# Recognition of an actinomycete transcriptional regulator by a minibinder

An arginine projects from a helix of the target, a transcriptional regulatory protein from Actinomycetes, into a row of acidic side chains on a 78-residue minibinder. Elsewhere, the binder lies across nonpolar helical surface and reaches exposed target backbone. All structures and binding effects here are computed, not measured, and may be mistaken.

Target sequence: MKLLRTVIIDDDRHIAGIHTGFLLAHGGFDVVGVATTGTEGLELISTKRPDLVLLDIHLPDISGIDVLRAARLLPGDPVDIIAITAARELETVRAAMAGGVMHYLVKPFASAVLLDRLDQYVQHRLTLRERHNGHARPLDQAGIDEMLRPRPKPDVPRGSAELSKGLSPTTLDAVTAALRAATSGSSAAAVAGELGLARVSARRYLEFLVTQDQATITQKYGQAGRPEKLYEWSCP

Starting binder: MPKFTEKQKEIIEDALEMFEETKEKRKNTKQLEENPENIVYAFLSDYKAEGMIDSEEEFLELFEYLVKEFKKRLKRAQ

Computed backbone of the complex, before any changes:
């Protein structure tokens, strides 16, 4: 799967470094630019043509809302934007939503929240690629409704421990289908690579299936005798 | 040198595999060279959030080990 090219726009260099780390550790993303001002950010969007922008609303020169609006005026395919900010005023959130952000994350947040939103974004992009590779066929009403559906909130975290209780049904279905389609056991790494998930995310869903007696774990010795945990679909 | 548990070895192996895949997917390693601590921190933070790392001491031991290993693997790629 091709890496999703990402620009970070945040005036705090330490925060930008942290977000860079999460994007690279996820494994589905590449960081193609970091901007510390809104005008620098717009220049990077125009020249790098990223798939995704992580955008802070509070910037030293212009508002992130102004960056969002200006980005929507750029020619070509629309860039996807996740707002990541301390801003929580109702009018700011509504303006970001009107500008079409994929997600709005309020700092501070647990790393699991960002991880979950990145996994959701990759799944969204894979769905769009499949439909586009259908030779630009017009969407039917069901497809249009699917694209316009608000993101579900059953896995909105209140803390790190509660994220595991709000597993995404869409991601769980994808992990289940991947495991059922395998002719032999699958590692968490293999499932993650196939679905564009972070490794820890794939492992979380696979372990959940094990707790539900829908999958079993076997160990298989790999290269140099190193044990490898394999998950296998098991439906009594 | 402390001996890692089987769970900790699994985390280490996952991190090293992720790092090697990330290197192979990229045309150059500049982002990886500039950010090894941030990448390790993010990776371990995800595992800590899932309850796989129990204490700050354990986190620090894994962090120090993995940062050293990531830097070593970046030198090998040069």
């Amino acid at each position: 799967m091709k890496l999703l090219r990402t620009v970070i726009i945040d005036d705090d260099r330490h925060i930008a470094g942290i977000h860079t780390g999460f994007l690279l550790a996820h494994g589905g993303f590449d960081v193609v630019g970091v901007a510390t001002t809104g005008t620098e950010g717009l220049e990077l969007i125009s020249t790098k043509r990223p798939d995704l922008v992580l955008l802070d609303i509070h910037l030293p020169d212009i508002s992130g809302i102004d960056v969002l609006r200006a980005a929507r005026l750029l020619p070509g395919d629309p860039v996807d934007i996740i707002a990541i900010t301390a801003a929580r005023e109702l009018e700011t959130v509504r303006a970001a939503m009107a500008g079409g952000v994929m997600h709005y994350l309020v700092k501070p947040f647990a790393s699991a929240v960002l991880l979950d939103r990145l996994d959701q974004y990759v799944q969204h992009r894979l769905t769009l690629r499949e439909r586009h590779n259908g030779h630009a066929r017009p969407l039917d009403q069901a497809g249009i409704d699917e694209m316009l559906r608000p993101r579900p909130k059953p896995d909105v975290p209140r803390g790190s421990a509660e994220l595991s209780k709000g597993l995404s049904p869409t991601t769980l279905d994808a992990v289940t289908a991947a495991l059922r389609a395998a002719t032999s056991g699958s590692s968490a790494a293999a499932v993650a690579g196939e679905l564009g998930l972070a490794r820890v995310s794939a492992r979380r869903y696979l372990e959940f299936l094990v707790t539900q007696d829908q999958a079993t774990i076997t160990q298989k010795y790999g290269q140099a005798g190193r044990p490898e945990k394999l998950y296998e679909w098991s439906c009594p | 040198m402390p001996k890692f548990t089987e769970k900790q070895k699994e985390i280490i192996e996952d991190a090293l595999e992720m790092f090697e895949e990330t290197k192979e997917k990229r045309k150059n390693t500049k982002q990886l060279e500039e950010n090894p601590e941030n990448i390790v921190y993010a990776f371990l933070s995800d595992y800590k959030a899932e309850g796989m790392i129990d204490s700050e001491e354990e986190f620090l031991e894994l962090f120090e080990y993995l940062v050293k290993e990531f830097k070593k693997r970046l030198k090998r790629a040069q």

Each variant is made from, and compared with, the working design, meaning the best so far. Replacements are always in the binder.

## 1. D46H and E50N

In binder helix 3, Asp46 rests against target Val200, and Glu50 against target Arg204. Replacing both leaves predicted affinity about level, and the starting design stays. Both contacts survive and His46 adds target Leu115, but a salt bridge and backbone hydrogen bonds lost elsewhere may offset that gain.

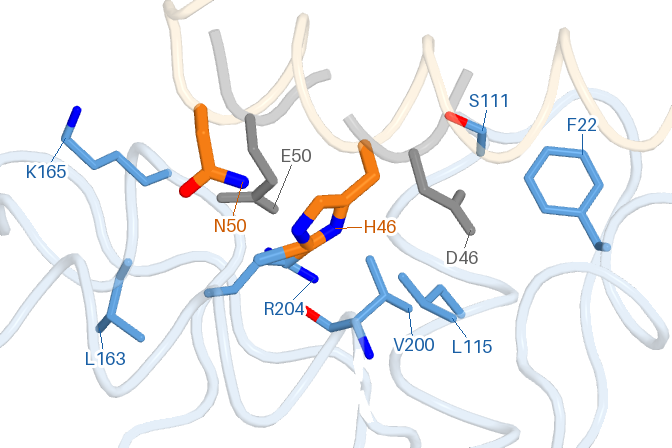
D46H and E50N near target Leu115, Val200 and Arg204, with old side chains gray, new ones orange and target residues blue. In every panel, a dashed line is a polar contact in that particular model; the discussion ignores those that don't recur across predictions.

## 2. E10P and A42G

Glu10 in binder helix 1 pairs with target Lys229, while Ala42 in helix 3 sits on target Gly21 and Phe22. The variant is predicted to bind far worse and is dropped. It has no reliable placement on the target. Proline and glycine both tend to destabilize helices, so either could be responsible.

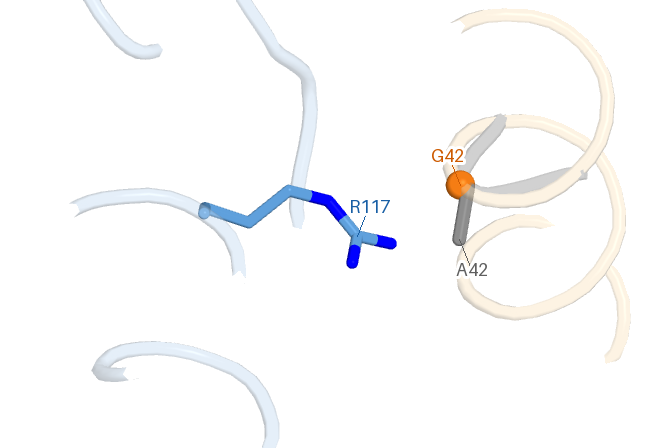
A42G with target Arg117, the old binder superimposed on the new pose.

## 3. E13H and K25E

Along binder helix 1, Glu13 forms a salt bridge with target Arg226, and Lys25 touches target Leu3 and hydrogen-bonds to the Gly27 backbone. By the model, this variant is far less likely to bind. Its position is uncertain, but histidine lacks the negative charge and glutamate cannot donate lysine's hydrogen bond, which may explain the loss.

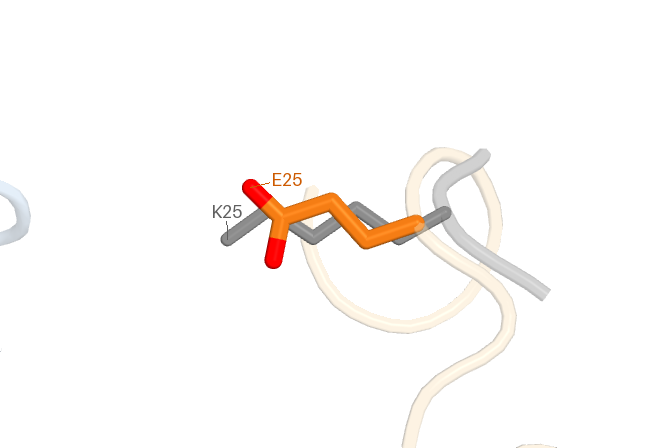
K25E, with the old binder overlaid on the new pose and no target residue near enough to draw.

## 4. R26Y and N38D

The binder's loop residue Arg26 touches target Leu3, bonds to the Phe29 backbone and pairs with Asp30. Asn38, in binder helix 3, bonds to the backbone of target Gly17. Predicted affinity decreases sharply. Tyr26 keeps its backbone bond but loses the salt bridge, while Asp38 touches Gly17 without bonding. A carboxylate in place of a donor beside backbone is a plausible cost.

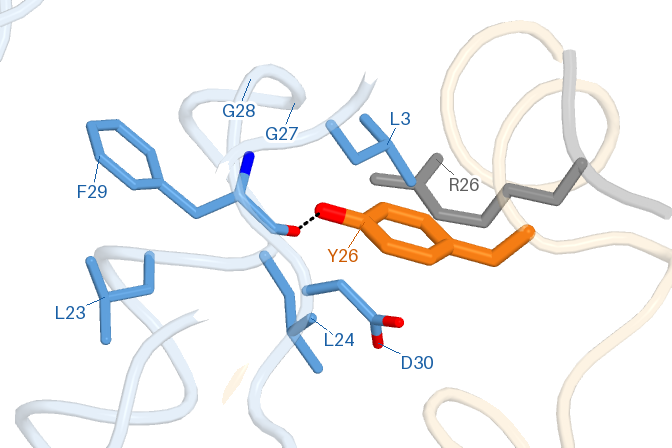
R26Y near target Leu3, Phe29 and Asp30, the old binder overlaid on the new pose.

## 5. E21Q and M52E

Glu21 in binder helix 1 pairs with target Arg199, whereas the binder's loop residue Met52 makes no lasting contact. Predicted binding hardly moves, and neither replacement is kept. Gln21 only grazes target Ala189, and Glu52 remains free. Other acids on helix 1 probably suffice for Arg199.

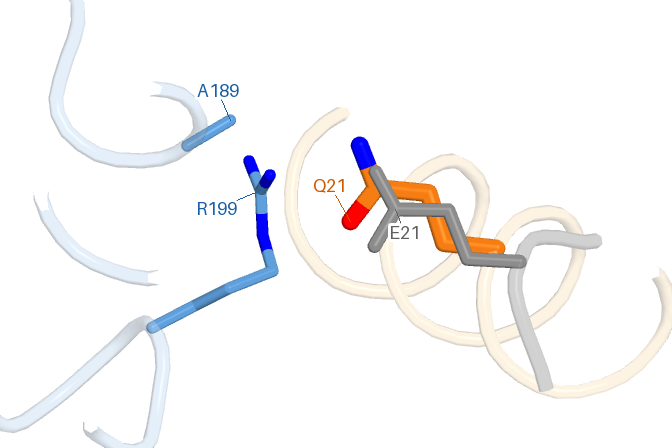
E21Q beside target Ala189 and Arg199.

## 6. M18I and N38H

Met18 in binder helix 1 lies against target Arg199, and binder Asn38 bonds to target Gly17. The pair of replacements is expected to hurt. Ile18 retains its contact, and His38 touches target Gly17 and Ile18 but makes no backbone bond. That bond may matter, although binder Glu13 also loses its salt bridge.

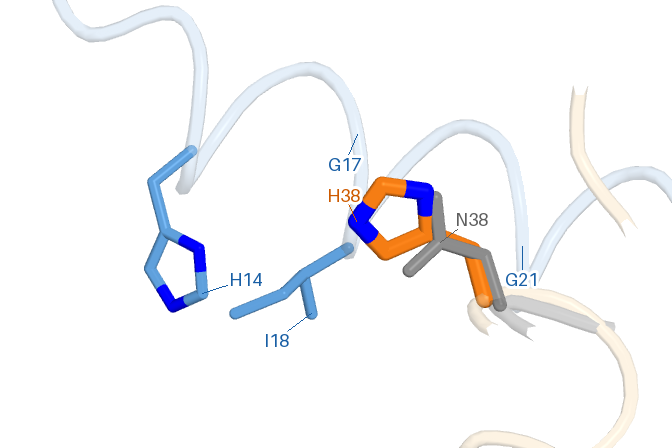
N38H among target His14, Gly17, Ile18 and Gly21.

## 7. K25R and D46Q

Binder Lys25 meets target Leu3 and the Gly27 backbone, and binder Asp46 meets target Val200. This variant is predicted to bind better and becomes the working design. Arg25 preserves the backbone bond, while Gln46 reaches target Leu115, Val200 and Arg204. A longer, neutral side chain may suit this partly nonpolar patch, though the credit cannot be divided between the replacements.

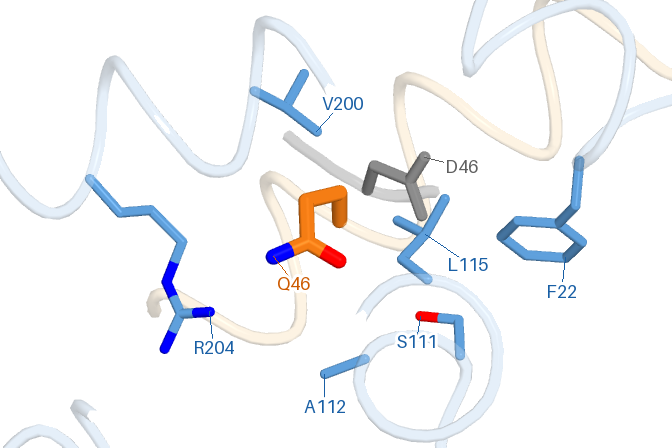
D46Q near target Ser111, Leu115, Val200 and Arg204.

## 8. A42S and F43Y

In binder helix 3, Ala42 contacts target Phe22 and Phe43 contacts target Ala25. With a hydroxyl added to each, predicted affinity decreases. Both contacts persist, but binder Gln46 and Glu50 lose packing against target Leu115 and Arg204, respectively. Polar groups may sit poorly on this nonpolar surface.

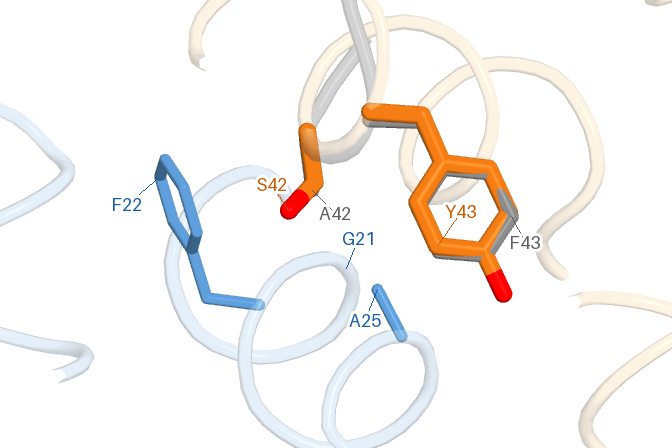
A42S and F43Y with target Gly21, Phe22 and Ala25.

## 9. S45N and E50G

On the same helix, Ser45 brushes target Phe22 and Ser111, while Glu50 pairs with target Arg203 and touches Arg204. The variant is about as likely to bind, by the model, and is not adopted. The binder shifts, Asn45 bonds to target Ser111, and Gly50 makes only glancing contact. Binder Glu17 now pairs with Arg203, perhaps compensating.

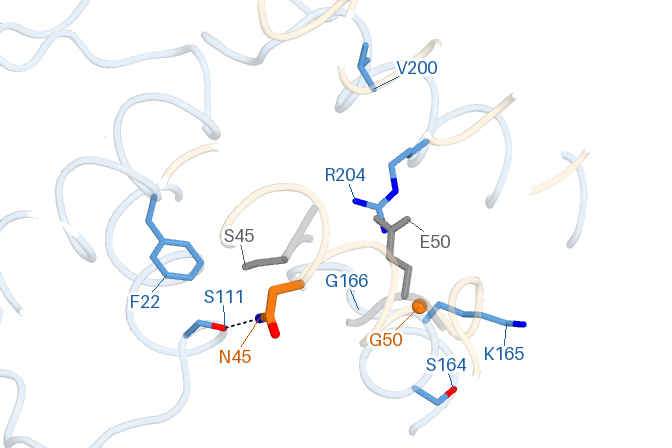
S45N and E50G near target Phe22, Ser111, Lys165 and Arg204.

## 10. R25K and N35D

Binder Arg25 bonds to target Gly27, and the binder's loop residue Asn35 rests on target Leu24. The result is predicted to bind far worse. Lys25 keeps the backbone bond, but binder Asp35 and Gln31 both lose Leu24. Reversing part of the earlier gain may contribute, as may placing a charge beside leucine.

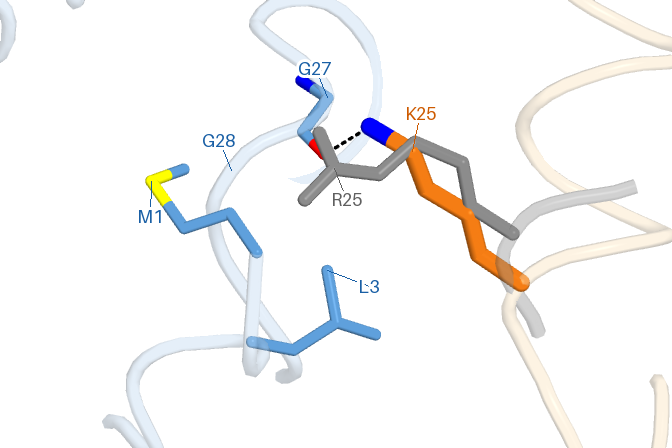
R25K near target Met1, Leu3, Gly27 and Gly28.

## 11. D14Q and F43V

Asp14 in binder helix 1 bridges target Arg199 and Arg203, and binder Phe43 covers target Ala25. Little change in binding is expected, so the working design stands. Gln14 hydrogen-bonds to Arg203, while Val43 scarcely reaches Ala25. New packing by binder Tyr41 and Ala42 may make up the difference.

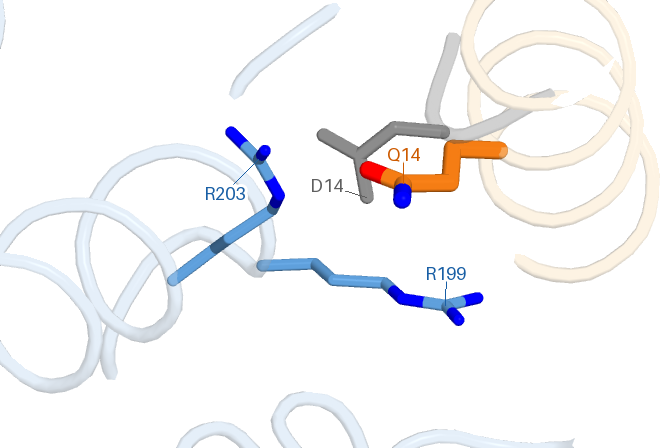
D14Q with target Arg199 and Arg203.

## 12. R25Y and Q46I

Binder Arg25 holds the backbone of target Gly27, and binder Gln46 spans target Leu115, Val200 and Arg204. These replacements are expected to hurt greatly. Tyr25 finds no stable partner, and Ile46 meets target Phe22, Ala25 and Val200 in a shifted pose. Binder Arg26 loses its polar contacts and Glu10 approaches the like-charged target Glu207, both probable penalties.

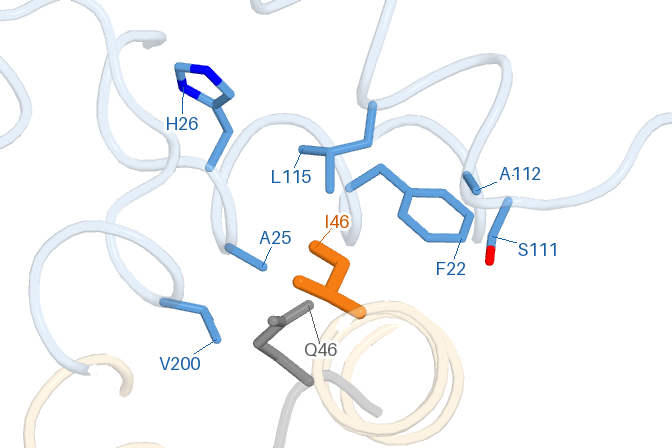
Q46I among target Phe22, Ala25, Leu115 and Val200.

## 13. R25W and Q46M

The same binder positions change again: Arg25 at target Gly27, and Gln46 at the patch around target Val200. Predicted affinity decreases. Met46 makes broad contact, but Trp25 is unengaged, the binder shifts, and its Gln31 loses hydrogen bonds to target Asp30 and Val31. An aromatic ring seems a poor substitute for the flexible donor at position 25.

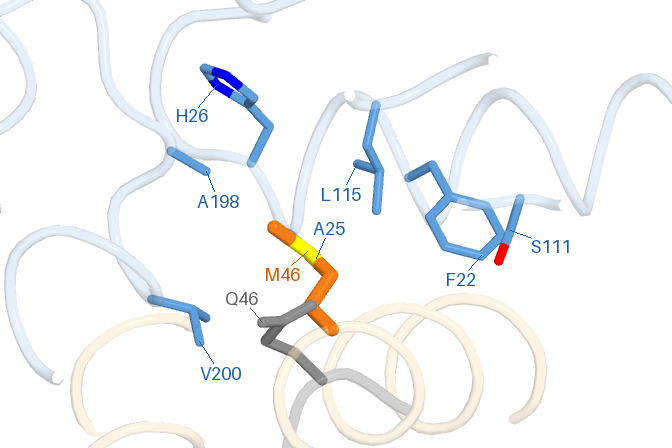
Q46M among target Ala25, His26, Leu115 and Val200.

## 14. R26Y and Q46P

Binder Arg26 engages target Leu3, Phe29 and Asp30, while binder Gln46 touches target Leu115, Val200 and Arg204. The variant is predicted to bind about equally well and is not kept. Pro46 retains only Val200, but Tyr26 bonds to the backbones of target Leu24 and Phe29, possibly compensating. Tyrosine's acceptability here points toward N38D as the liability in variant 4, although the backgrounds differ.

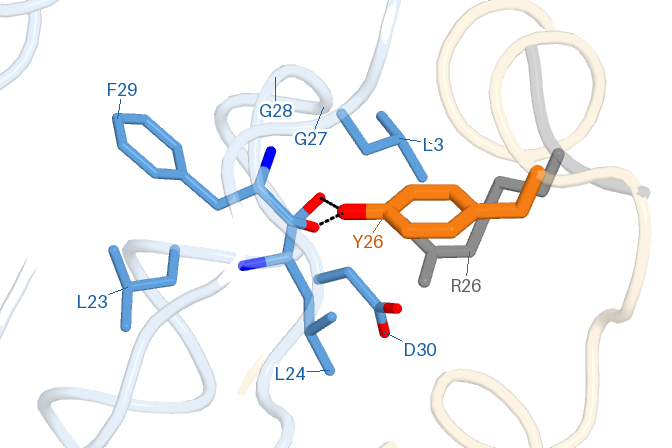
R26Y beside target Leu3, Leu24, Gly27 and Phe29.

## 15. D14L and A42I

Binder Asp14 pairs with target Arg199 and Arg203, and binder Ala42 lies on target Phe22. Binding becomes far less likely, by the model, and no dependable pose emerges. Leucine cannot pair with arginine, and isoleucine may be too bulky where the helices meet.

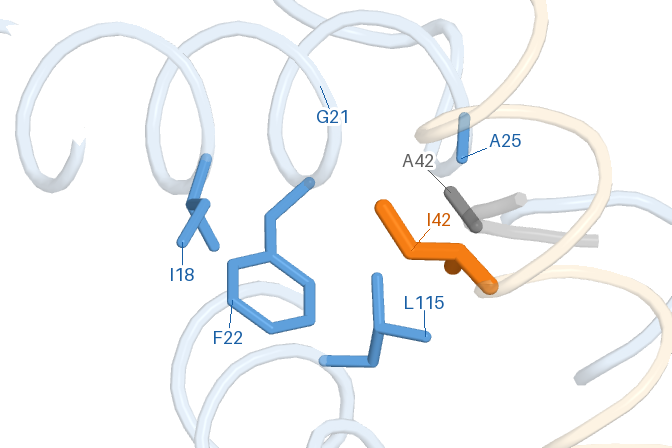
A42I with target Ile18, Gly21, Phe22 and Ala25.

## 16. D14E and R26K

Both replacements conserve charge, at binder Asp14 beside target Arg199 and Arg203, and at binder Arg26 beside target Leu3, Phe29 and Asp30. Predicted affinity decreases steeply. In a shifted pose, Glu14 merely skims Arg199, Lys26 has no steady partner, and binder Arg25 loses its backbone bond. Reach and geometry apparently matter as well as charge.

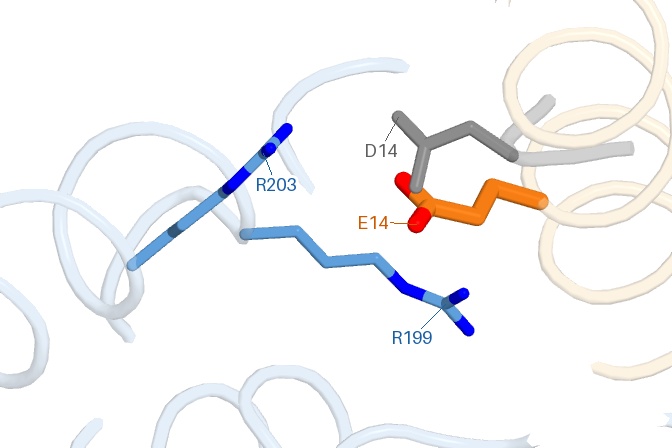
D14E with target Arg199 and Arg203.

## 17. F43Y and R73P

Binder Phe43 touches target Ala25, and Arg73 in binder helix 4 lies near the like-charged target Arg226. The variant is predicted to bind worse. Tyr43 keeps Ala25 and Pro73 makes no contact, while binder Gln31 loses hydrogen bonds. The local contacts do not explain this, though proline may disturb its helix.

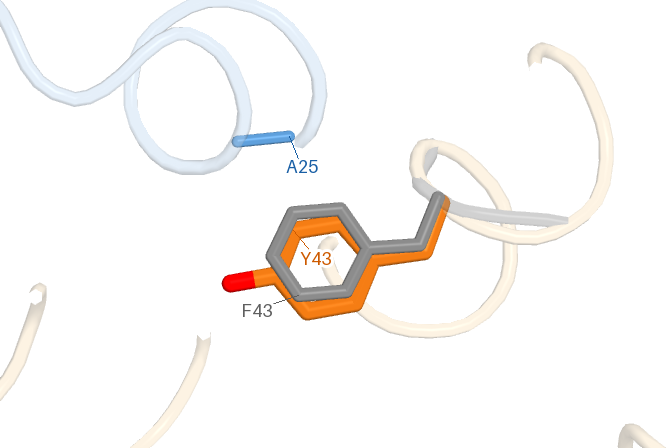
F43Y beside target Ala25.

## 18. T22L and N35Y

Thr22 in binder helix 1 lightly touches target Leu24 and Gly27, and binder Asn35 rests on Leu24. The replacements are expected to help, and both are kept. Leu22 remains peripheral, whereas Tyr35 covers target Thr20 as well as Leu24. The ring's broader packing is a likely reason, though neither replacement is tested alone.

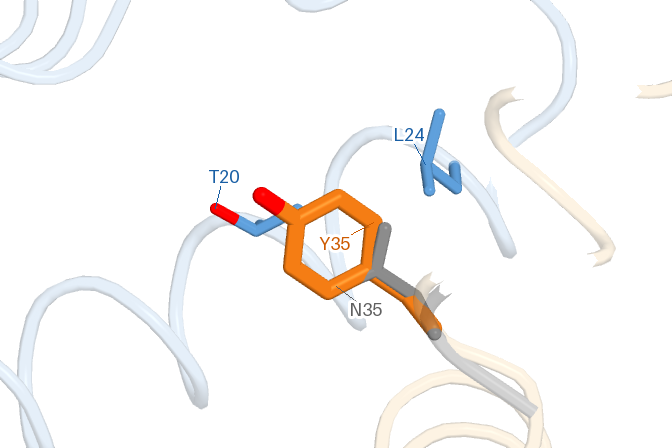
N35Y with target Thr20 and Leu24.

## What the target wants from a binder

Variant 18 is the best overall. It carries T22L, K25R, N35Y and D46Q and is predicted to bind far better than the start, with a confidently modelled interface.

Final binder: MPKFTEKQKEIIEDALEMFEELKERRKNTKQLEEYPENIVYAFLSQYKAEGMIDSEEEFLELFEYLVKEFKKRLKRAQ

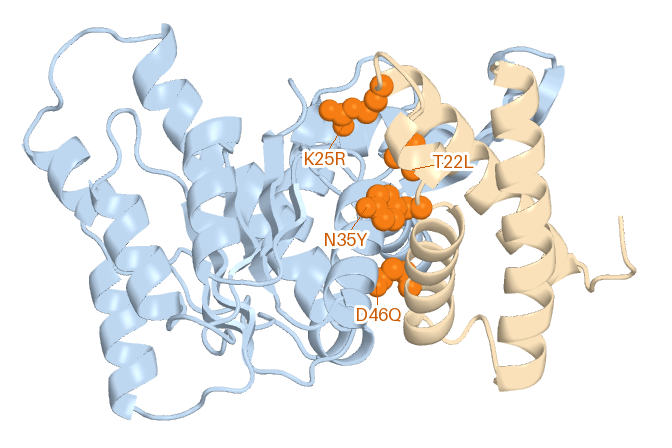
The final complex, with the target pale blue, the binder pale orange and side chains changed from the start as orange spheres.

Because the replacements come in pairs, preferences at single positions are inferences. Opposite target Arg199 and Arg203, the predictions favor an acidic face at binder positions 14, 17 and 21, with glutamine tolerated at 14 or 21. Exposed target backbone calls for hydrogen-bonding side chains: binder Arg25, Gln31, Asn38, and arginine or possibly tyrosine at 26.

Along the target helix bearing Phe22, Leu24 and Ala25, the favored binder offers Tyr35, Ile39, a small Ala42 and a nonpolar residue at 43. Glutamine suits position 46, while position 50 appears permissive. The predictions disfavor variants with acids at 25, 35 or 38, aromatic rings at 25, lysine at 26, leucine or glutamate at 14, tyrosine at 43, or glycine, serine or isoleucine at 42.